A valine sits on a helix of the target, a GAF domain-containing protein from Alphaproteobacteria, with hydrophobic neighbors around it and acidic residues farther along. A 63-residue minibinder is modelled against this surface. All structures and changes in binding described here come from computation, and none has been observed in an experiment.

Target sequence: MRHVRAALAVFQGRAEDLSPVFEAACRDIVEDLGVSSGSVWFFDRDGTGIECAALYDARDARLLRGTFLRSADSPQYFLALQQEGRVVADDALTHPATSCLRPYLAQRDVRSLLDHVVFTQGKPFAVMCCEQGGRVREWSEDDALYLRQMSILLGVAFDLHRETRPHRQ

Starting binder: LLFFLLSDDDDGDDDDDDKKLAKARRFLKIIILYIIVNNPDVDIEELYNQFELPLARVKKKLK

Predicted starting complex, target first:
């Protein structure tokens, strides 16, 4: 978590933009877990889906954003996020919660998915995603614990940021 | 330390109790992030639970 700690060291909860922190978290996910990509997605205001705020792709060292996943197209995935607060899909193509994501999984060559909801004030705010391409990866308990720790960290940072910027998310 | 944060800003009505809890939660979030930055091996979930659970119990009592 060296990048996120460095970003937090300059973050005082009053920064205009929290993107340095959650972009750093995406890089740390890739470097610390050795996954193909790490990403942060925000739930939209209408509850119709999630939008990618940052995706760090290890394969070309690029930072991407803007992809939108509709809940109507992926109902089992969003239900699992709501009910479990996470998804642990070793084989994302066949997993009951993630097989509905096959168009997205194919587009990005994703074989395994490890996701955790970021809660703010007890409510779903964002999703942190680990994506493994090229091969099926069996997620360890340590992998899941890492993402949970990062999700709690981001939840604290988002809550603090919102308190200094009351008309933002 | 938590008691100190809660006691210094009491002007005494129900809306002020909610404001004191919000200020305390803000200070605890600053402290949590400071500890995380300076302690690479800290258990973040355990740290979070140590500060958030006491505030949840105080909020219940104030209702």
């Amino acid at each position: 978590m060296r990048h996120v700690r460095a970003a937090l060291a300059v973050f005082q909860g009053r920064a205009e933009d929290l993107s340095p922190v959650f972009e750093a978290a995406c890089r740390d996910i890739v470097e610390d877990l050795g996954v193909s990509s790490g990403s942060v997605w925000f739930f939209d205001r209408d509850g119709t889906g999630i939008e990618c705020a940052a995706l760090y792709d290890a394969r070309d060292a690029r930072l991407l954003r803007g992809t939108f996943l509709r809940s109507a197209d992926s109902p089992q995935y969003f239900l699992a996020l709501q009910q479990e607060g996470r998804v642990v899909a070793d084989d994302a193509l066949t997993h009951p919660a993630t097989s509905c994501l096959r168009p997205y999984l194919a587009q990005r060559d994703v074989r395994s998915l490890l996701d955790h909801v970021v809660f703010t004030q007890g409510k779903p705010f964002a999703v942190m995603c680990c994506e493994q391409g090229g091969r099926v990866r069996e997620w360890s308990e340590d992998d899941a614990l890492y993402l949970r720790q990062m999700s709690i960290l981001l939840g604290v940072a988002f809550d603090l940021h919102r308190e200094t910027r009351p008309h933002r998310q | 330390l938590l008691f100190f944060l809660l006691s210094d800003d009491d002007d005494g009505d129900d809306d002020d109790d909610d404001k004191k809890l919000a200020k305390a939660r803000r200070f605890l979030k600053i402290i949590i992030l400071y500890i995380i930055v300076n302690n690479p091996d800290v258990d973040i979930e355990e740290l979070y639970n140590q500060f958030e659970l006491p505030l949840a119990r105080v909020k219940k009592k104030l209702k």

Every replacement is in the binder, and residues of the other chain are marked as the target's. Each mutant is made from, and compared with, the baseline, meaning the best design so far.

Q: In the binder's second helix, I30 rests against target L160. In its third, I44 lies among target M1, Q149, I152 and L153, with a backbone hydrogen bond to Q149. How does I30A+I44L fare?

A: The calculation strongly disfavors it, and the baseline stands. No reliable bound structure emerges. Alanine may be too short to cover target L160, or leucine's different branching may fit poorly where isoleucine sat; the pair cannot be separated.

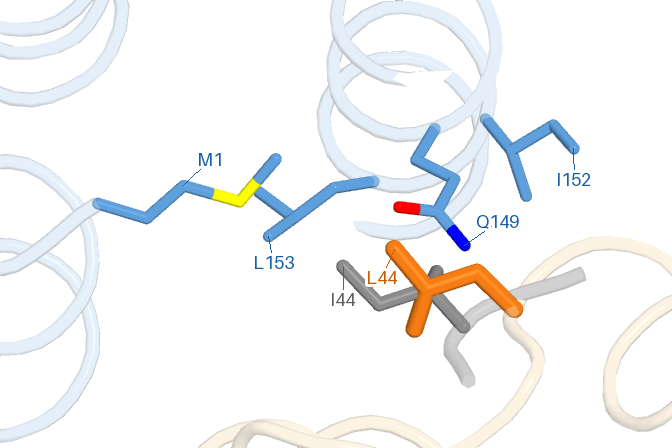
I44L beside target M1, Q149, I152 and L153, with the old side chain gray, the new one orange and target residues blue. The close-ups each come from a single predicted structure, whose polar contacts are dashed; the text counts only contacts that most of the models share.

Q: D43, in the loop before the third helix, only grazes target Q149. What does D43L do?

A: It is disfavored and dropped. The model cannot place this mutant with confidence, which so faint a contact does not explain. Aspartate often caps the start of a helix, so leucine may remove support for the binder's own shape.

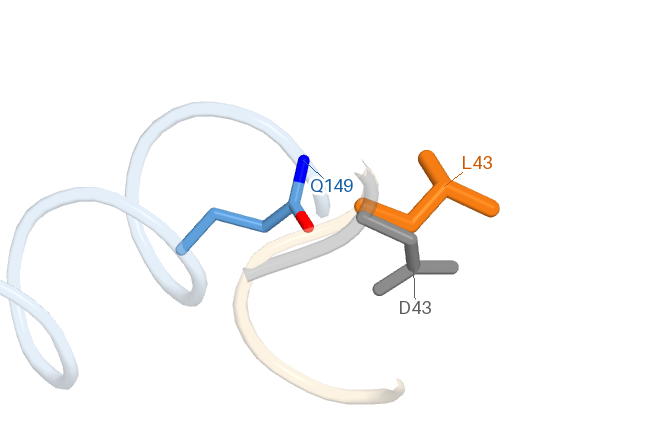
D43L near target Q149.

Q: On the second helix, L33 contacts target L8, F11, V156 and A157, and V37 contacts target L8 and A9. I44 occupies the patch around target I152. What follows from L33R+V37L+I44P?

A: This mutant is heavily disfavored, with no trustworthy pose, and is discarded. Arginine brings charge into a hydrophobic patch, leucine adds bulk, and proline restricts the backbone. Any of these could be responsible.

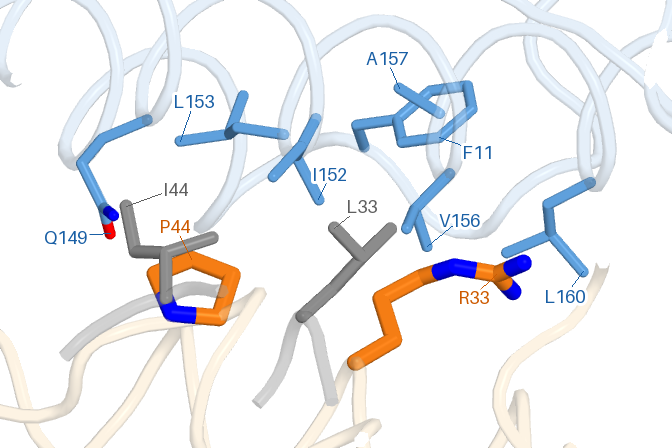
L33R and I44P overlaid on the baseline pose, with target F11, Q149, I152, L153, V156, A157 and L160.

Q: V37 lies against target L8 and A9, and I44 against target M1, Q149, I152 and L153. How does V37L+I44R compare?

A: The calculation disfavors it by a wide margin, so neither replacement is kept. Its placement is uncertain. A long, charged side chain probably suits the largely nonpolar surroundings of position 44 badly, though V37L may contribute.

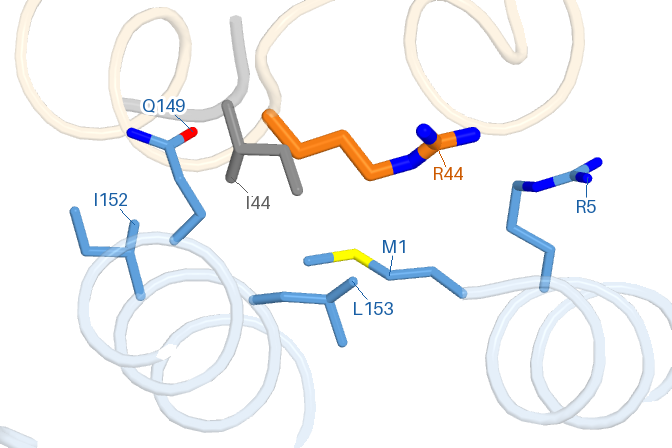
I44R overlaid on the baseline pose, with target M1, R5, Q149, I152 and L153.

Q: K29, on the second helix, lies along target V156, D159 and L160 and forms salt bridges with target D159 and E163. What is the effect of K29Y?

A: It is favored by the calculation and becomes the baseline. The salt bridges from this position disappear, but Y29 lies against target V156 and D159, and binder R25 now reaches target Q121. A broad ring covering the valine may be worth more than exposed charge pairs, which compete with water.

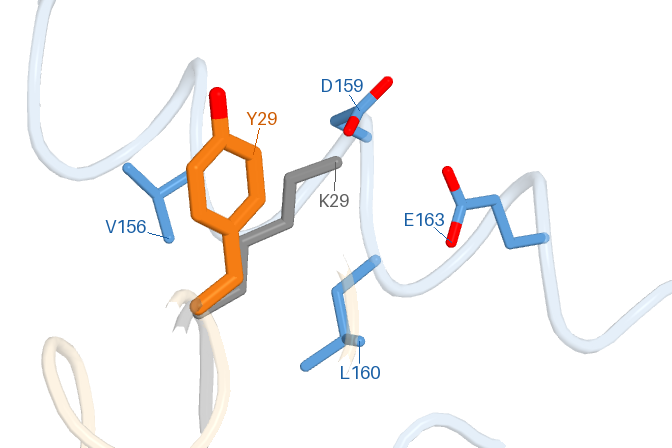
K29Y with target V156, D159, L160 and E163.

Q: In this baseline, L33 touches target L8, V156 and A157. What happens with L33S?

A: Serine is strongly disfavored, and leucine stays. The complex is no longer predicted with confidence. Because this replacement comes alone, it shows that position 33 matters, probably because a sizable nonpolar side chain is needed to fill the space between the target's helices.

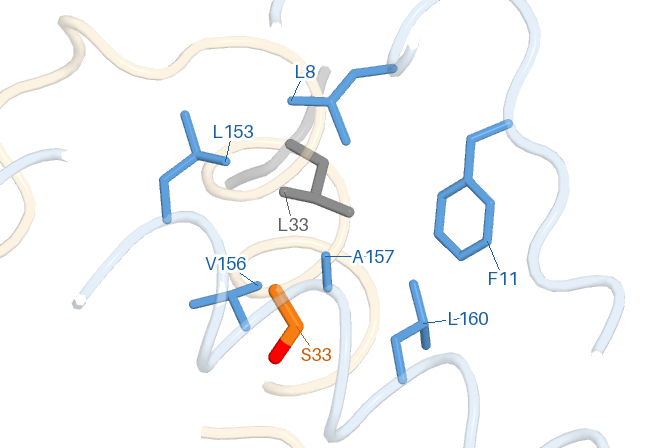
L33S overlaid on the baseline pose, with target L8, F11, L153, V156, A157 and L160.

Q: I30 contacts target L160, while I36, farther along the same helix, contacts target L153. Where does I30R+I36V land?

A: The calculation favors the pair, and both join the baseline. R30 and V36 keep their predecessors' partners, and binder L33 gains contact with target L160. Arginine's hydrocarbon stem can cover a leucine while its charge stays in water, and the smaller valine may let the helix settle. Which replacement helps is unresolved.

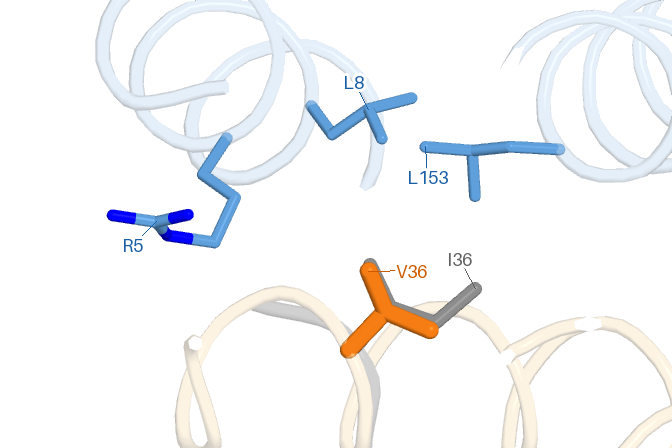
I36V with target R5, L8 and L153.

Q: I32 touches target V156, and V36 touches target L153. E45, on the third helix, lies against target R148 and I152, with a salt bridge to R148 and a backbone hydrogen bond to Q149. What about I32L+V36A+E45R?

A: It is sharply disfavored and set aside, with no dependable pose. Arginine at 45 would face another positive charge in target R148, and alanine at 36 may fall short of target L153. Both explanations are plausible, but neither is isolated.

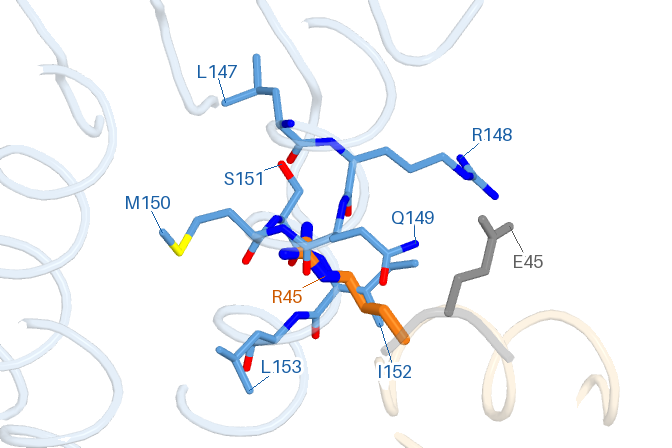
E45R overlaid on the baseline pose, with target L147 through L153.

Q: R26, on the second helix, rests on target L160 and E163, and I44 sits in the patch around target I152. How does R26Y+I44S do?

A: The mutant is strongly disfavored by the calculation, leaving the baseline intact. No convincing complex forms in the model. Serine would leave much of the patch around position 44 uncovered. Every mutant altering I44 so far has done badly, though always alongside other replacements, so R26Y cannot be cleared.

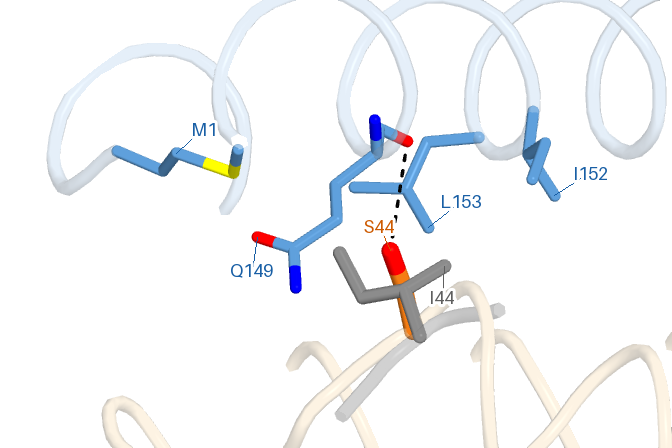
I44S with target M1, Q149, I152 and L153.

Q: A22, on the second helix, scarcely reaches target E163. What does A22R change?

A: The calculation is essentially indifferent, and alanine is retained. R22 does lie against target E163, but a flexible side chain at the rim may gain too little from that contact to matter.

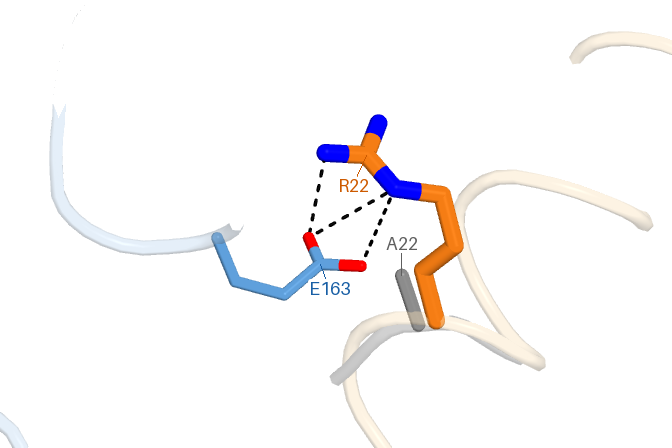
A22R near target E163.

Q: L5, in the binder's first helix, has no persistent contact with the target. Y48, in the third, lies on target I152 and V156. How does L5I+Y48K compare?

A: It comes out about level and is not adopted. I5 remains off the interface, while K48 touches the same residues as the tyrosine. Lysine's methylene chain apparently provides enough nonpolar surface, suggesting that a ring is optional here.

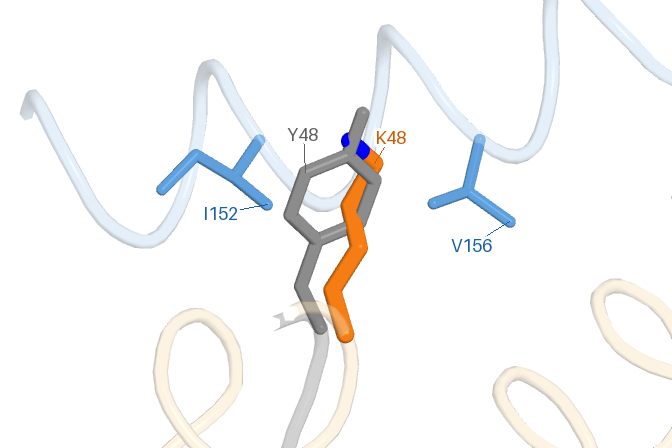
Y48K with target I152 and V156.

Q: L33 now contacts target L8, F11, V156 and L160, with a backbone hydrogen bond to target Q12. D43 hydrogen-bonds to target Q149. What comes of L33G+D43E?

A: The calculation heavily disfavors it, and the baseline holds. The binder has no reliable placement. Glycine removes the side chain at 33 and tends to destabilize helices, which fits the result for serine. The longer acid at 43 may add its own cost.

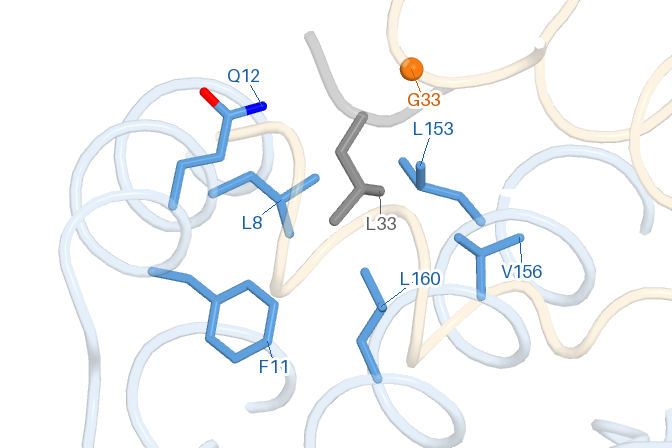
L33G overlaid on the baseline pose, with target L8, F11, Q12, L153, V156 and L160.

Q: I32, on the second helix, has target V156 as its partner. What does I32F do?

A: It is neither favored nor disfavored, so it is not kept. F32 still lies on target V156, and the larger ring finds no new partner.

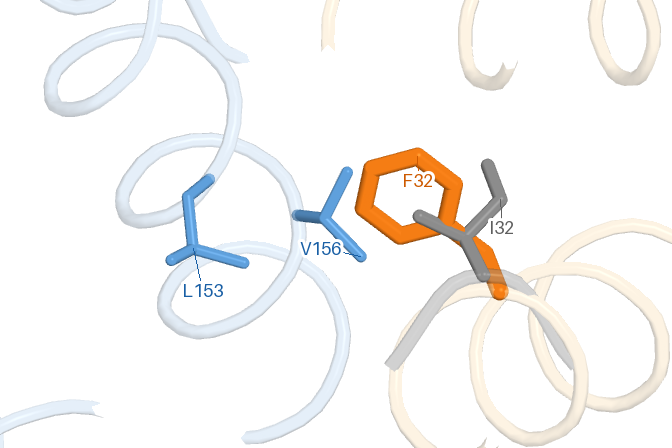
I32F with target L153 and V156.

Q: Starting again from I32 against target V156, how does I32L fare?

A: The calculation sees little difference, and isoleucine stays. L32 preserves the contact, so this position seems to accept several hydrophobic shapes. The result also points to V36A, E45R or both as the trouble in I32L+V36A+E45R.

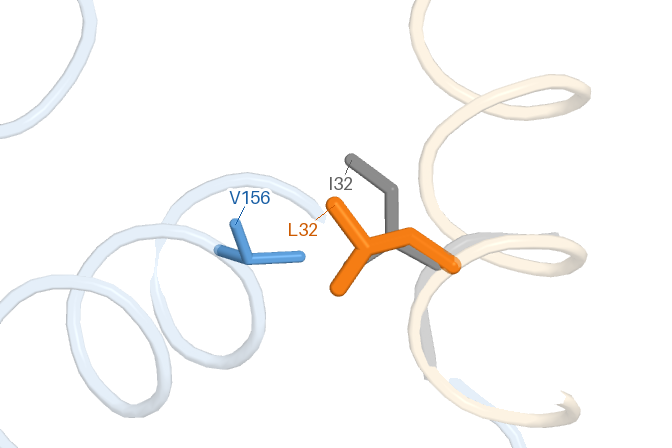
I32L with target V156.

Q: R26 lies on target L160 and E163, while P54, in the third helix, makes no lasting target contact. What is the result of R26I+P54A?

A: This mutant is favored and becomes the baseline. I26 keeps both partners and adds target T164, although binder L33 loses contact with target L160. A54 stays off the interface. Isoleucine may fit the end of the target helix more snugly, or removing proline may steady the binder's helix; credit cannot be assigned to either alone.

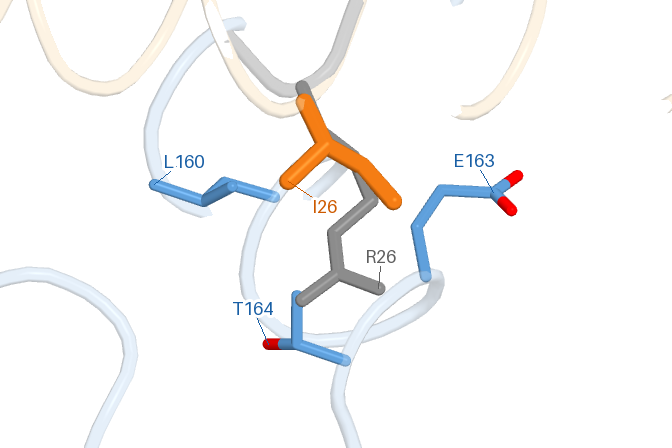
R26I with target L160, E163 and T164.

Q: A22 just brushes target E163, I32 touches target V156, and Q50, in the third helix, has no regular target partner. How does A22R+I32F+Q50R do?

A: The calculation favors it, and all three are carried forward. R22 lies against target E163, forming a salt bridge and a hydrogen bond to its backbone. F32 stays on target V156, and R50 remains off the interface. Binder R25 gains salt bridges to target D159 and E163, and L33 regains target L160.

Better pairing with these acids may explain the predicted gain. However, A22R and I32F were each neutral on the preceding baseline, so the cause could be Q50R, the combination or the changed background.

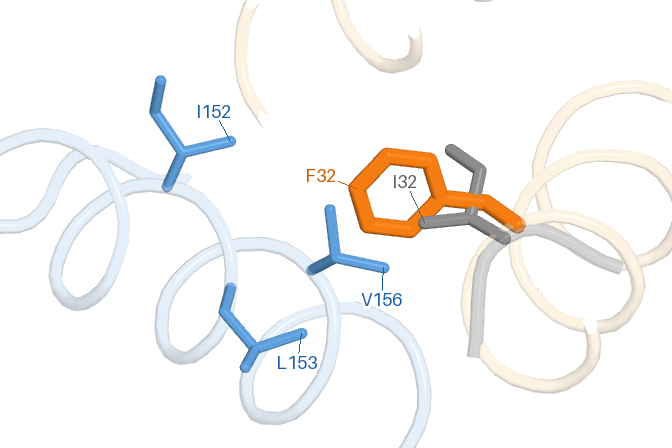
I32F with target I152, L153 and V156.

Q: Neither N38, in the second helix, nor F51, in the third, contacts the target consistently. What does N38H+F51M bring?

A: It roughly ties in the calculation and is not adopted. H38 stays off the interface, M51 grazes target V156, and binder Y29 gains a hydrogen bond to target D159. Meanwhile, R25 loses its salt bridge to that aspartate and L33 loses target L160. These shifts may simply cancel.

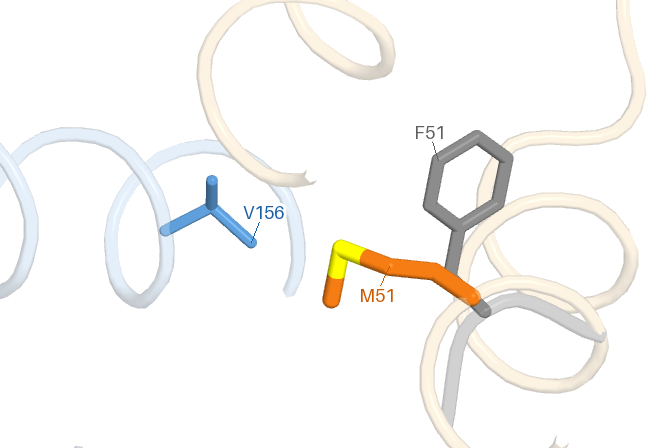
F51M near target V156.

The best design overall is the baseline carrying A22R+R26I+K29Y+I30R+I32F+I36V+Q50R+P54A. The calculation favors it by a large margin over the start and models its interface with confidence.

Final binder: LLFFLLSDDDDGDDDDDDKKLRKARIFLYRIFLYIVVNNPDVDIEELYNRFELALARVKKKLK

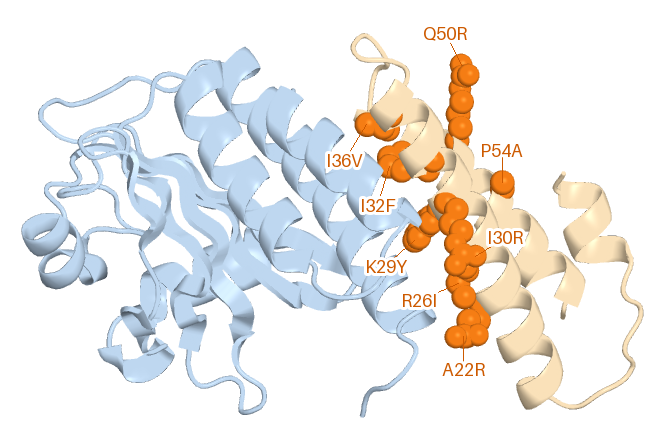
The whole final complex, with the target pale blue, the binder pale orange and side chains that differ from the start as orange spheres.

For this target, the predictions favor a hydrophobic center with matched charges at its edges. Binder L33, against target L8, F11, V156 and L160, is the best-supported anchor. I44, among target M1, Q149, I152 and L153, appears to be another, although it was never replaced alone. Valines at binder positions 36 and 37 extend this surface over target L153, L8 and A9.

Around target V156, the predictions prefer tyrosine to lysine at binder position 29, accept isoleucine, leucine or phenylalanine at 32, and tolerate lysine as well as tyrosine at 48. Binder I26 and R30 cover target L160 in the favored design. At the edges, binder R22 and R25 meet the acidic stretch formed by target D159 and E163, binder E45 pairs with target R148, and binder D43 hydrogen-bonds to target Q149.

The clearest things to avoid are a small polar residue at binder position 33 and leucine in place of D43. Evidence from combined replacements also argues against glycine or arginine at 33, any of the tested departures from I44, alanine at 30 or 36, leucine at 37, and a positive charge facing target R148.